The target is a GIY-YIG domain-containing protein from a Calditrichota bacterium: MQTKKEIKEAYKSLRFRAGIFQIKNTLHERIYLQTTTDLDRAFNADLFKLNAGMHPNKLLQKDWNELGASNFEMTSYDELAVKDTLSPAEIQQELRALLEMHISELKNTEKLVY

The starting antibody Fv, numbered sequentially along each chain: VH: EVQLVESGGGLVQPKGSLKLSCAASGFTFSKYWMNWVRQAPGKGLEWVARIQNKNNNYVTYYADSVKDRFTISRDDSQSMLYLQMNNLKTEDTAMYYCVRMDGAYWGQGTSVTVSS VL: DIQMTQSPASLSASVGETVTITCRASGNIDDDLAWFQQKQGKSPQLLVYNANLLEDGVPSRFSGSGSGTQYSLKINSLQPEDFGSYYCQHVDENSTTFGGGTKLEIK

Predicted starting complex, target first:
């Protein structure tokens, strides 16, 4: 059974699940990756922007408008192990590095990327 | 090629009503969320209202300053956006802009003056 | 809800100078911030979206930066056509908020 401290720490850990999320166009097999500081809520902001027509990735927005949401899958892609010694700026730097690594891997394996 | 053209502005007395229109062309209007934004003479920009598209159930939102007095609506078959303004106040005096949600396209505006 | 504080309210500069306009949010907005330019007598035009992405057709002398609660628009090597008013904007699920504006005048 979890102690009160362990429950508290698990809750704090869930609050700060930083990582990379994926939006995949399943019809064209094209992948959008982006960083988030909260994987549990990552898709709310991007889904809002896609529905509103204001997503920063213009090609993704175009495909979303033409194909509709049913042709897209939204999943967690990778999680960053966040240590309590990292500043918010350092976490962002680590997330950008992680994102760049995955984008490079996708391009090297001939995957289509947004 | 994208155009937003507002009309229906004019001079109106306090507590009066006015309906603004915006004709859209050059894009698939029915797929976009739309805003009204206003600018009082010599002042900054103020968001007024938003309407979502059909796939998002035409949900509307209003600035507190206009809530319960203004009604945003759309006619996707005619590519028209509307703003029904009731119980007008002098502080509603402004240029009113029709704006696509992404902010990329603005109309030229229609002027509303509320004065006794 | 989120308030946007833009500074300075006005700024005088000469052609060729570099200027910076700032926008501070009352809470974290996760780069959901746009910059608009409004020339006198004209409708606003989008310059920057998502904090640092240039809209198509906008000169590269414009750049956006910042994160969290503090954001900036930088204009390098001012041109005569850059004078006018500038506004930041944040879009929320329920509302849209503009900064108070910055009037950029020729010195």
């Amino acid at each position: 059974m979890q102690t009160k401290k362990e429950i508290k720490e698990a809750y704090k850990s869930l609050r700060f699940r930083a990582g990379i999320f994926q939006i995949k166009n399943t019809l064209h097999e094209r992948i959008y990756l982006q960083t988030t500081t909260d994987l549990d809520r990552a898709f709310n902001a991007d889904l809002f922007k896609l529905n509103a027509g204001m997503h920063p990735n213009k090609l993704l927005q175009k495909d979303w408008n033409e194909l509709g949401a049913s042709n897209f899958e939204m999943t967690s892609y990778d999680e960053l192990a966040v240590k309590d010694t990292l500043s918010p700026a350092e976490i962002q730097q680590e997330l950008r590095a992680l994102l760049e690594m995955h984008i490079s891997e996708l391009k090297n394996t001939e995957k289509l990327v947004y | 090629e994208v155009q937003l053209v507002e009309s229906g502005g004019g001079l109106v007395q306090p507590k009066g009503s006015l309906k603004l229109s915006c004709a859209a062309s050059g894009f698939t209007f029915s797929k976009y969320w739309m805003n009204w934004v206003r600018q009082a003479p010599g002042k900054g920009l103020e968001w007024v209202a938003r309407i979502q598209n059909k796939n998002n159930n035409y949900v509307t939102y209003y600035a507190d300053s206009v809530k319960d007095r203004f009604t945003i609506s759309r006619d996707d078959s005619q590519s028209m956006l509307y703003l029904q303004m009731n119980n007008l106040k002098t502080e509603d005096t402004a240029m009113y802009y029709c704006v696509r949600m992404d902010g990329a396209y603005w109309g030229q505006g229609t002027s509303v003056t509320v004065s006794s | 809800d989120i308030q946007m504080t833009q500074s300075p309210a006005s700024l005088s500069a000469s052609v060729g100078e570099t200027v910076t306009i700032t926008c501070r949010a009352s809470g974290n907005i996760d780069d959901d911030l746009a910059w608009f330019q409004q020339k006198q007598g004209k409708s606003p035009q989008l310059l920057v979206y998502n904090a640092n992405l240039l809209e198509d057709g906008v000169p590269s002398r414009f750049s956006g930066s910042g994160s969290g609660t503090q954001y900036s628009l930088k204009i390098n090597s001012l041109q005569p056509e850059d004078f006018g008013s500038y506004y930041c904007q944040h879009v929320d699920e329920n509302s849209t908020t503009f900064g108070g504006g910055t009037k950029l005048e020729i010195k």

All structures and binding outcomes here are computed, not measured.

Round 1 swaps VH D102L in CDR-H3. Against the starting design, its predicted binding is judged far worse. D102 rests against target M54, whereas the leucine variant cannot be placed reliably on the target. Leucine would seem a natural partner for methionine, so the aspartate may have another job, perhaps shaping its loop.

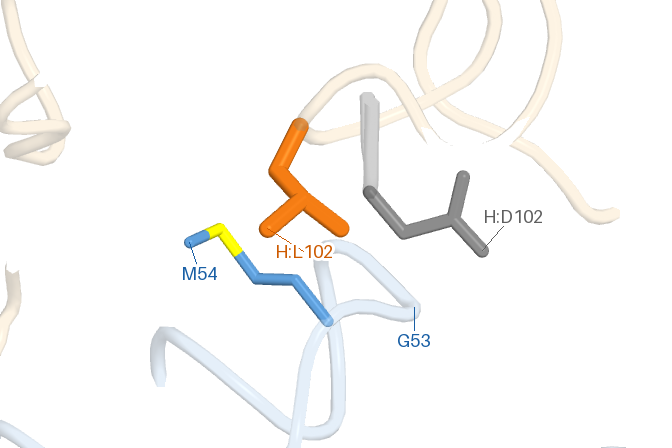
VH D102L on the earlier pose beside target G53 and M54, with the old side chain gray, the new one orange and target residues blue. These views use one predicted model apiece and draw its polar contacts as dashes; the discussion ignores those that don't recur across predictions.

Round 2 makes VH W33E in CDR-H1. According to the model, it sharply decreases binding. The tryptophan covers target F48, N51 and A52 and hydrogen-bonds to the N51 backbone. With glutamate, no dependable complex emerges, probably because a small, charged side chain cannot replace a broad ring on this largely nonpolar helical patch.

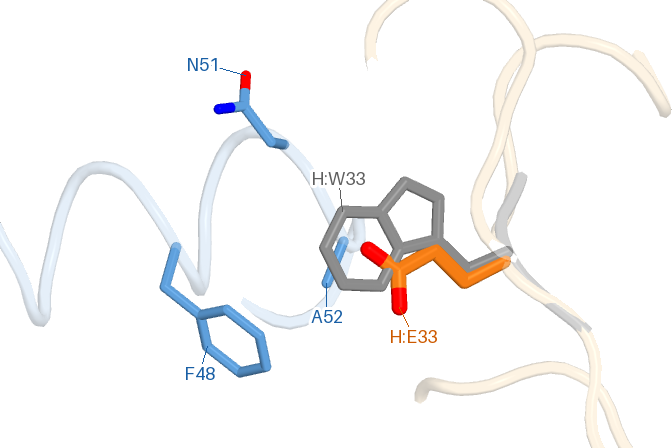
VH W33E on the earlier pose, with target F48, N51 and A52.

Round 3 combines VH W33N with VH N56R in CDR-H2. Should both be made, recognition is expected to deteriorate severely. Both original residues lie against target N51, and the variant's binding position is uncertain. Losing the tryptophan ring is a plausible cause, though the arginine may contribute.

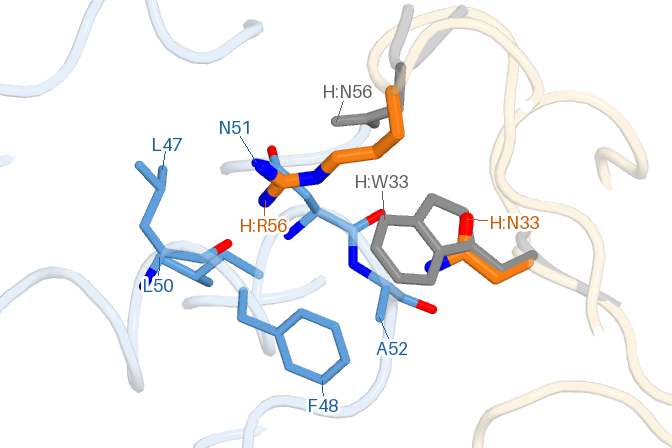
VH W33N and N56R on the earlier pose, with target L47, F48, L50, N51 and A52.

Round 4 pairs VH N56Y with VL L53K in CDR-L2. The complex is predicted to bind far less tightly than the working design. VH N56 meets target N51 and VL L53 meets target P56, but the variant finds no convincing arrangement. Added bulk at the first site or charge at the second could be responsible.

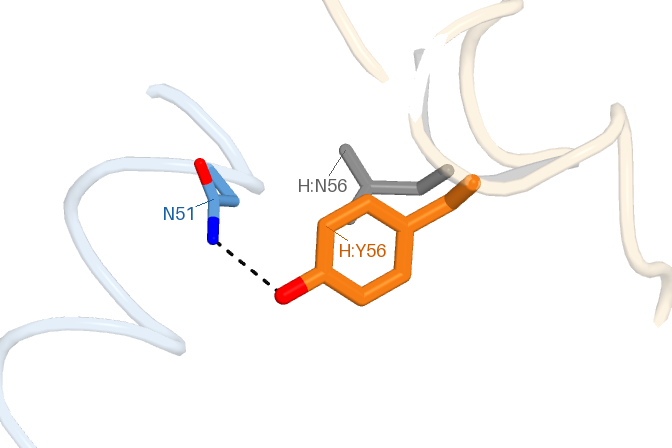
VH N56Y beside target N51.

Round 5 swaps the framework residue VL Y49N. The modelled grip loosens. Tyrosine lies against target P56 and K58, while asparagine only grazes P56. VL N50 gains a hydrogen bond to target K49, which apparently cannot repay the loss of a ring against the proline and lysine.

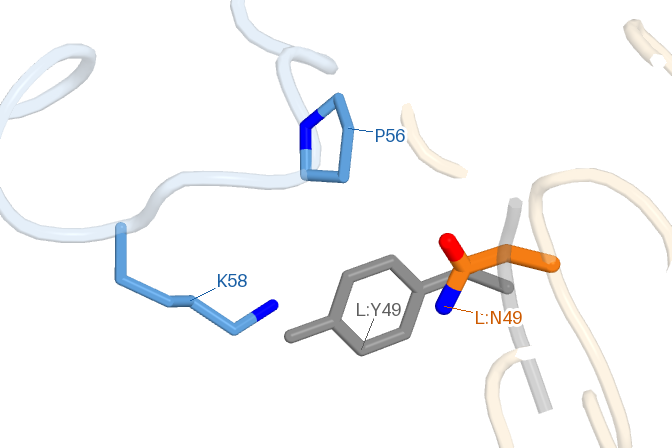
VL Y49N with target P56 and K58.

Round 6 makes VL E55A in CDR-L2 and VL V91T in CDR-L3. Predicted binding is judged worse. Alanine gives up the salt bridge to target K58, although VL D32 gains one to target K49. Threonine keeps valine's contacts with target F48 and M54 but brings a hydroxyl to a greasy surface. Either swap could carry the cost.

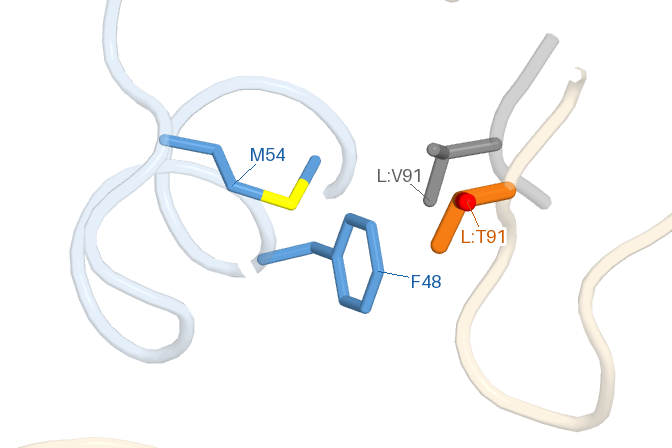
VL V91T with target F48 and M54.

Round 7 tries VH N56D. According to the model, binding is essentially unaffected. Aspartate only brushes target N51, where asparagine sat more closely, and VH Y32 now settles against target G53. The position seems to accept a side chain of similar size, but the starting design remains the working design.

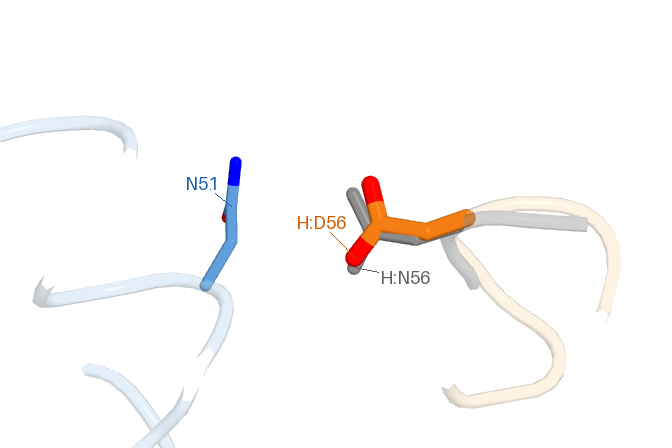
VH N56D beside target N51.

Round 8 swaps VH Y32R in CDR-H1. With this swap, recognition is expected to improve. Tyrosine and arginine both make only glancing contact with target G53 and N65, so the contacts do not explain the gain. VH R32 is carried into the working design.

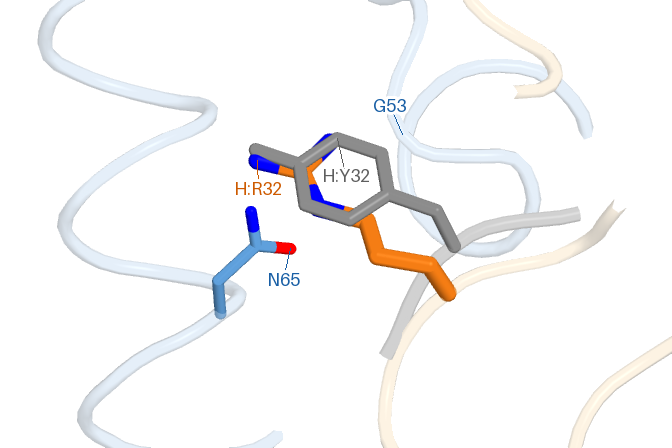
VH Y32R with target G53 and N65.

Round 9 makes VH R50F in CDR-H2. The complex is predicted to bind less tightly than the working design. Arginine just reaches target F48, and phenylalanine makes no lasting contact. VH M101 also loses target A52, and VH D102 loses target M54, suggesting that R50 helps hold CDR-H3 in place.

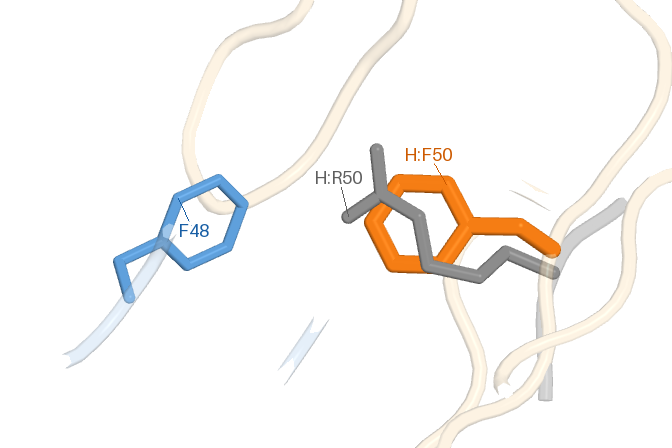
VH R50F near target F48.

Round 10 tries VH A104R in CDR-H3. The modelled grip neither tightens nor loosens appreciably. Alanine has no steady contact, whereas arginine hydrogen-bonds to the backbone of target G53, and VL D56 gains a salt bridge to target K58. The cost of ordering a long side chain may offset these additions. The swap is not kept in this round.

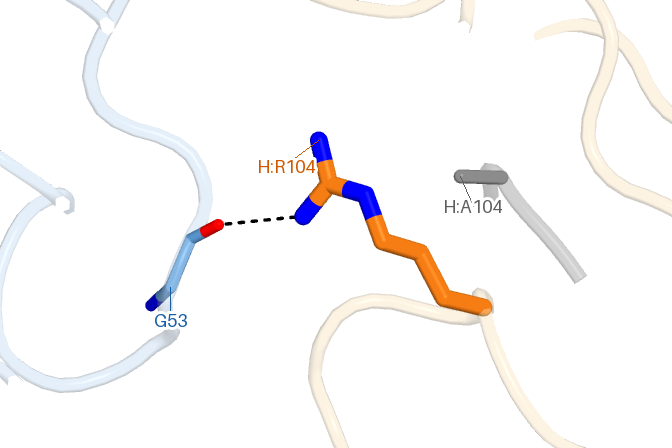
VH A104R beside target G53.

Round 11 swaps VH N53D in CDR-H2. Predicted binding is judged about equivalent. The asparagine's faint contact with target N51 disappears, while VH R50 closes onto target F48. This peripheral position seems to tolerate the charge, and the working design stays unchanged.

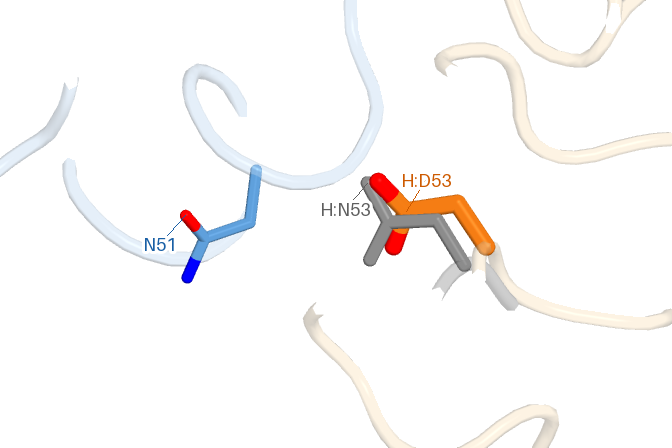
VH N53D near target N51.

Round 12 combines VH W33Y with VL D92M in CDR-L3. According to the model, the pair decreases binding. Tyrosine still covers target N51 and A52, but loses F48 and the hydrogen bond to the N51 backbone. At VL 92, both side chains merely skim target F48. The smaller ring is the likelier cause, although neither swap is tested alone.

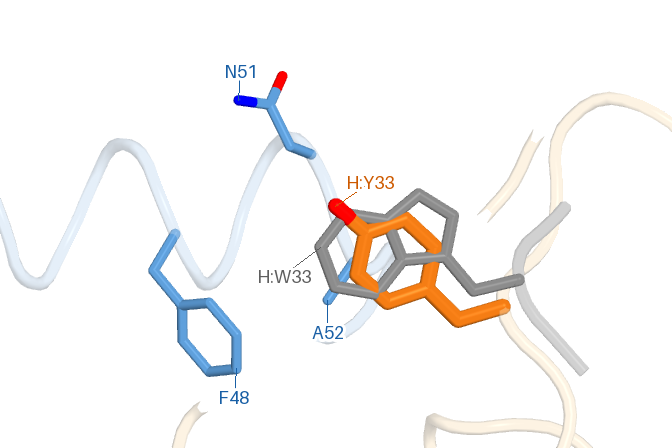
VH W33Y with target F48, N51 and A52.

Round 13 pairs VH D102L with VL D32E in CDR-L1. Should both be made, recognition is expected to deteriorate greatly. In the working design, VH D102 touches target M54 and VL D32 forms a salt bridge with target K49. The variant has no trustworthy placement. D102L did that alone in round 1, so little can be learned about the longer acid.

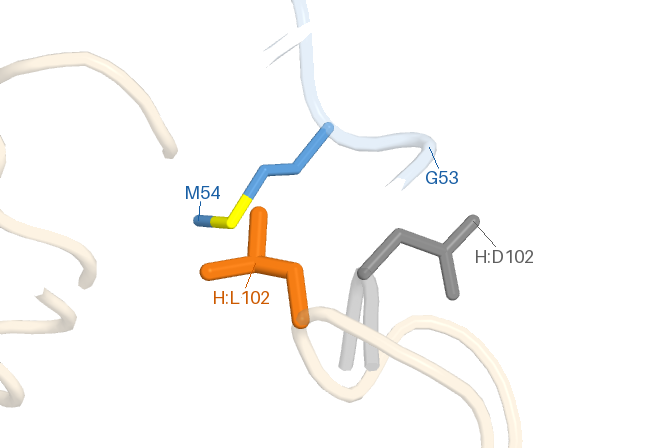
VH D102L on the earlier pose, with target G53 and M54.

Round 14 makes VH Q52I in CDR-H2 and VL N94S in CDR-L3. The complex is predicted to bind less tightly than the working design. Neither position holds a steady target contact before or after, but VH N56 loses target N51. The branched isoleucine may disturb their shared loop, though an effect of the serine cannot be excluded.

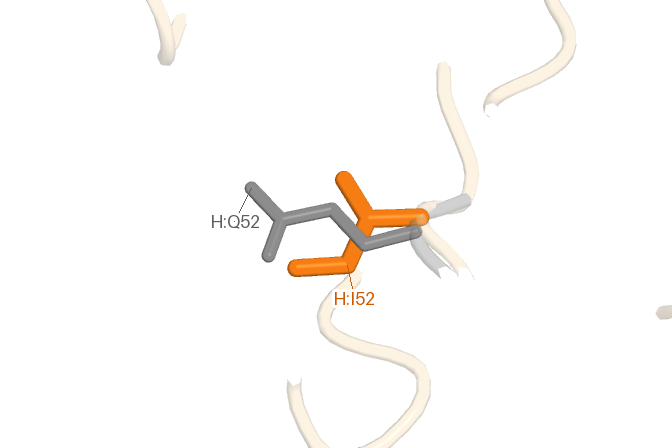
VH Q52I, with no target residue close enough to be drawn.

Round 15 combines VH A104R with VL D30G in CDR-L1. The modelled grip tightens. The arginine now sits near target K58, a potentially repulsive pairing, and VL 30 has no steady contact as either residue. However, VL D31 gains a salt bridge and VL N50 a hydrogen bond to target K49, while VL D56 forms a salt bridge with target K58. Since A104R alone made little difference, the glycine probably matters, alone or with the arginine, perhaps by letting CDR-L1 turn D31 toward the lysine. Both swaps join the working design.

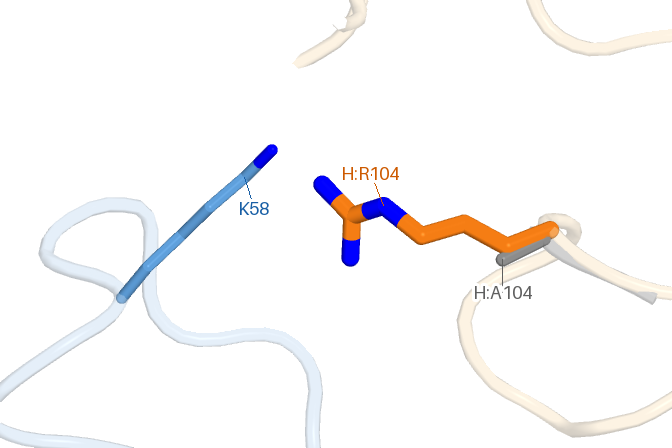
VH A104R near target K58.

Round 16 makes the reversion VH R32Y together with VL N94S. Predicted binding is judged worse. VH 32 still only brushes target G53 and N65, and VL 94 still lacks a steady contact, so the contacts offer no explanation. The result agrees with round 8, although N94S also appears in the weaker variant of round 14 and may share the cost.

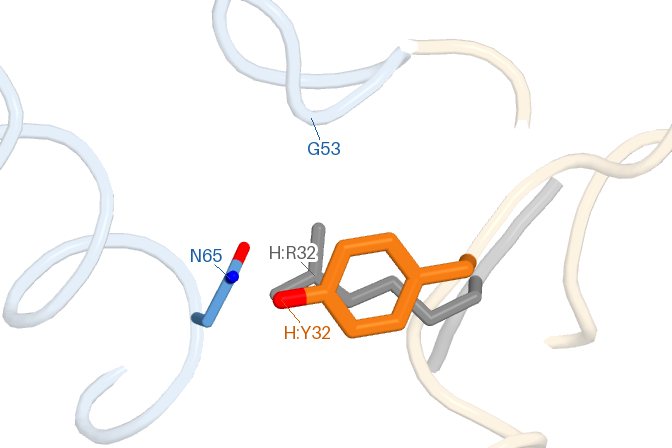
VH R32Y with target G53 and N65.

The best design overall comes from round 15 and carries VH Y32R, VH A104R and VL D30G. Its modelled interface is confident, and its predicted binding is far better than that of the start.

Its sequence is: VH: EVQLVESGGGLVQPKGSLKLSCAASGFTFSKRWMNWVRQAPGKGLEWVARIQNKNNNYVTYYADSVKDRFTISRDDSQSMLYLQMNNLKTEDTAMYYCVRMDGRYWGQGTSVTVSS VL: DIQMTQSPASLSASVGETVTITCRASGNIGDDLAWFQQKQGKSPQLLVYNANLLEDGVPSRFSGSGSGTQYSLKINSLQPEDFGSYYCQHVDENSTTFGGGTKLEIK

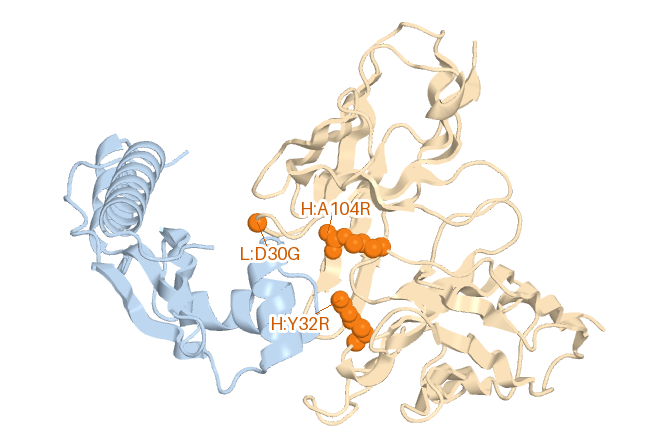
The whole final complex, with the target pale blue, the binder pale orange and side chains that differ from the start as orange spheres.

The predictions favor a binder that covers the target's nonpolar surface and offers acids to its lysines. Target F48, N51 and A52 suit tryptophan at VH 33, which supplies both a broad ring and a backbone hydrogen bond. Nonpolar VH M101 and VL V91 flank target M54, and the aromatic VL Y49 lies against target P56 and K58. VL E55 and D56 pair with target K58, while VL D31 and N50 engage target K49. At the edges, VH K31 bonds to the backbone of target N65, a small polar side chain at VH 56 suits target N51, and VL E93 rests on target F48.

The predictions also favor arginine at VH 32, and glycine at VL 30 together with arginine at VH 104, for reasons the direct contacts do not settle. They argue against shrinking VH W33 or VL Y49, and against putting hydrophobic residues in place of VH D102 or R50, which appear to support the interface even where they touch little of the target.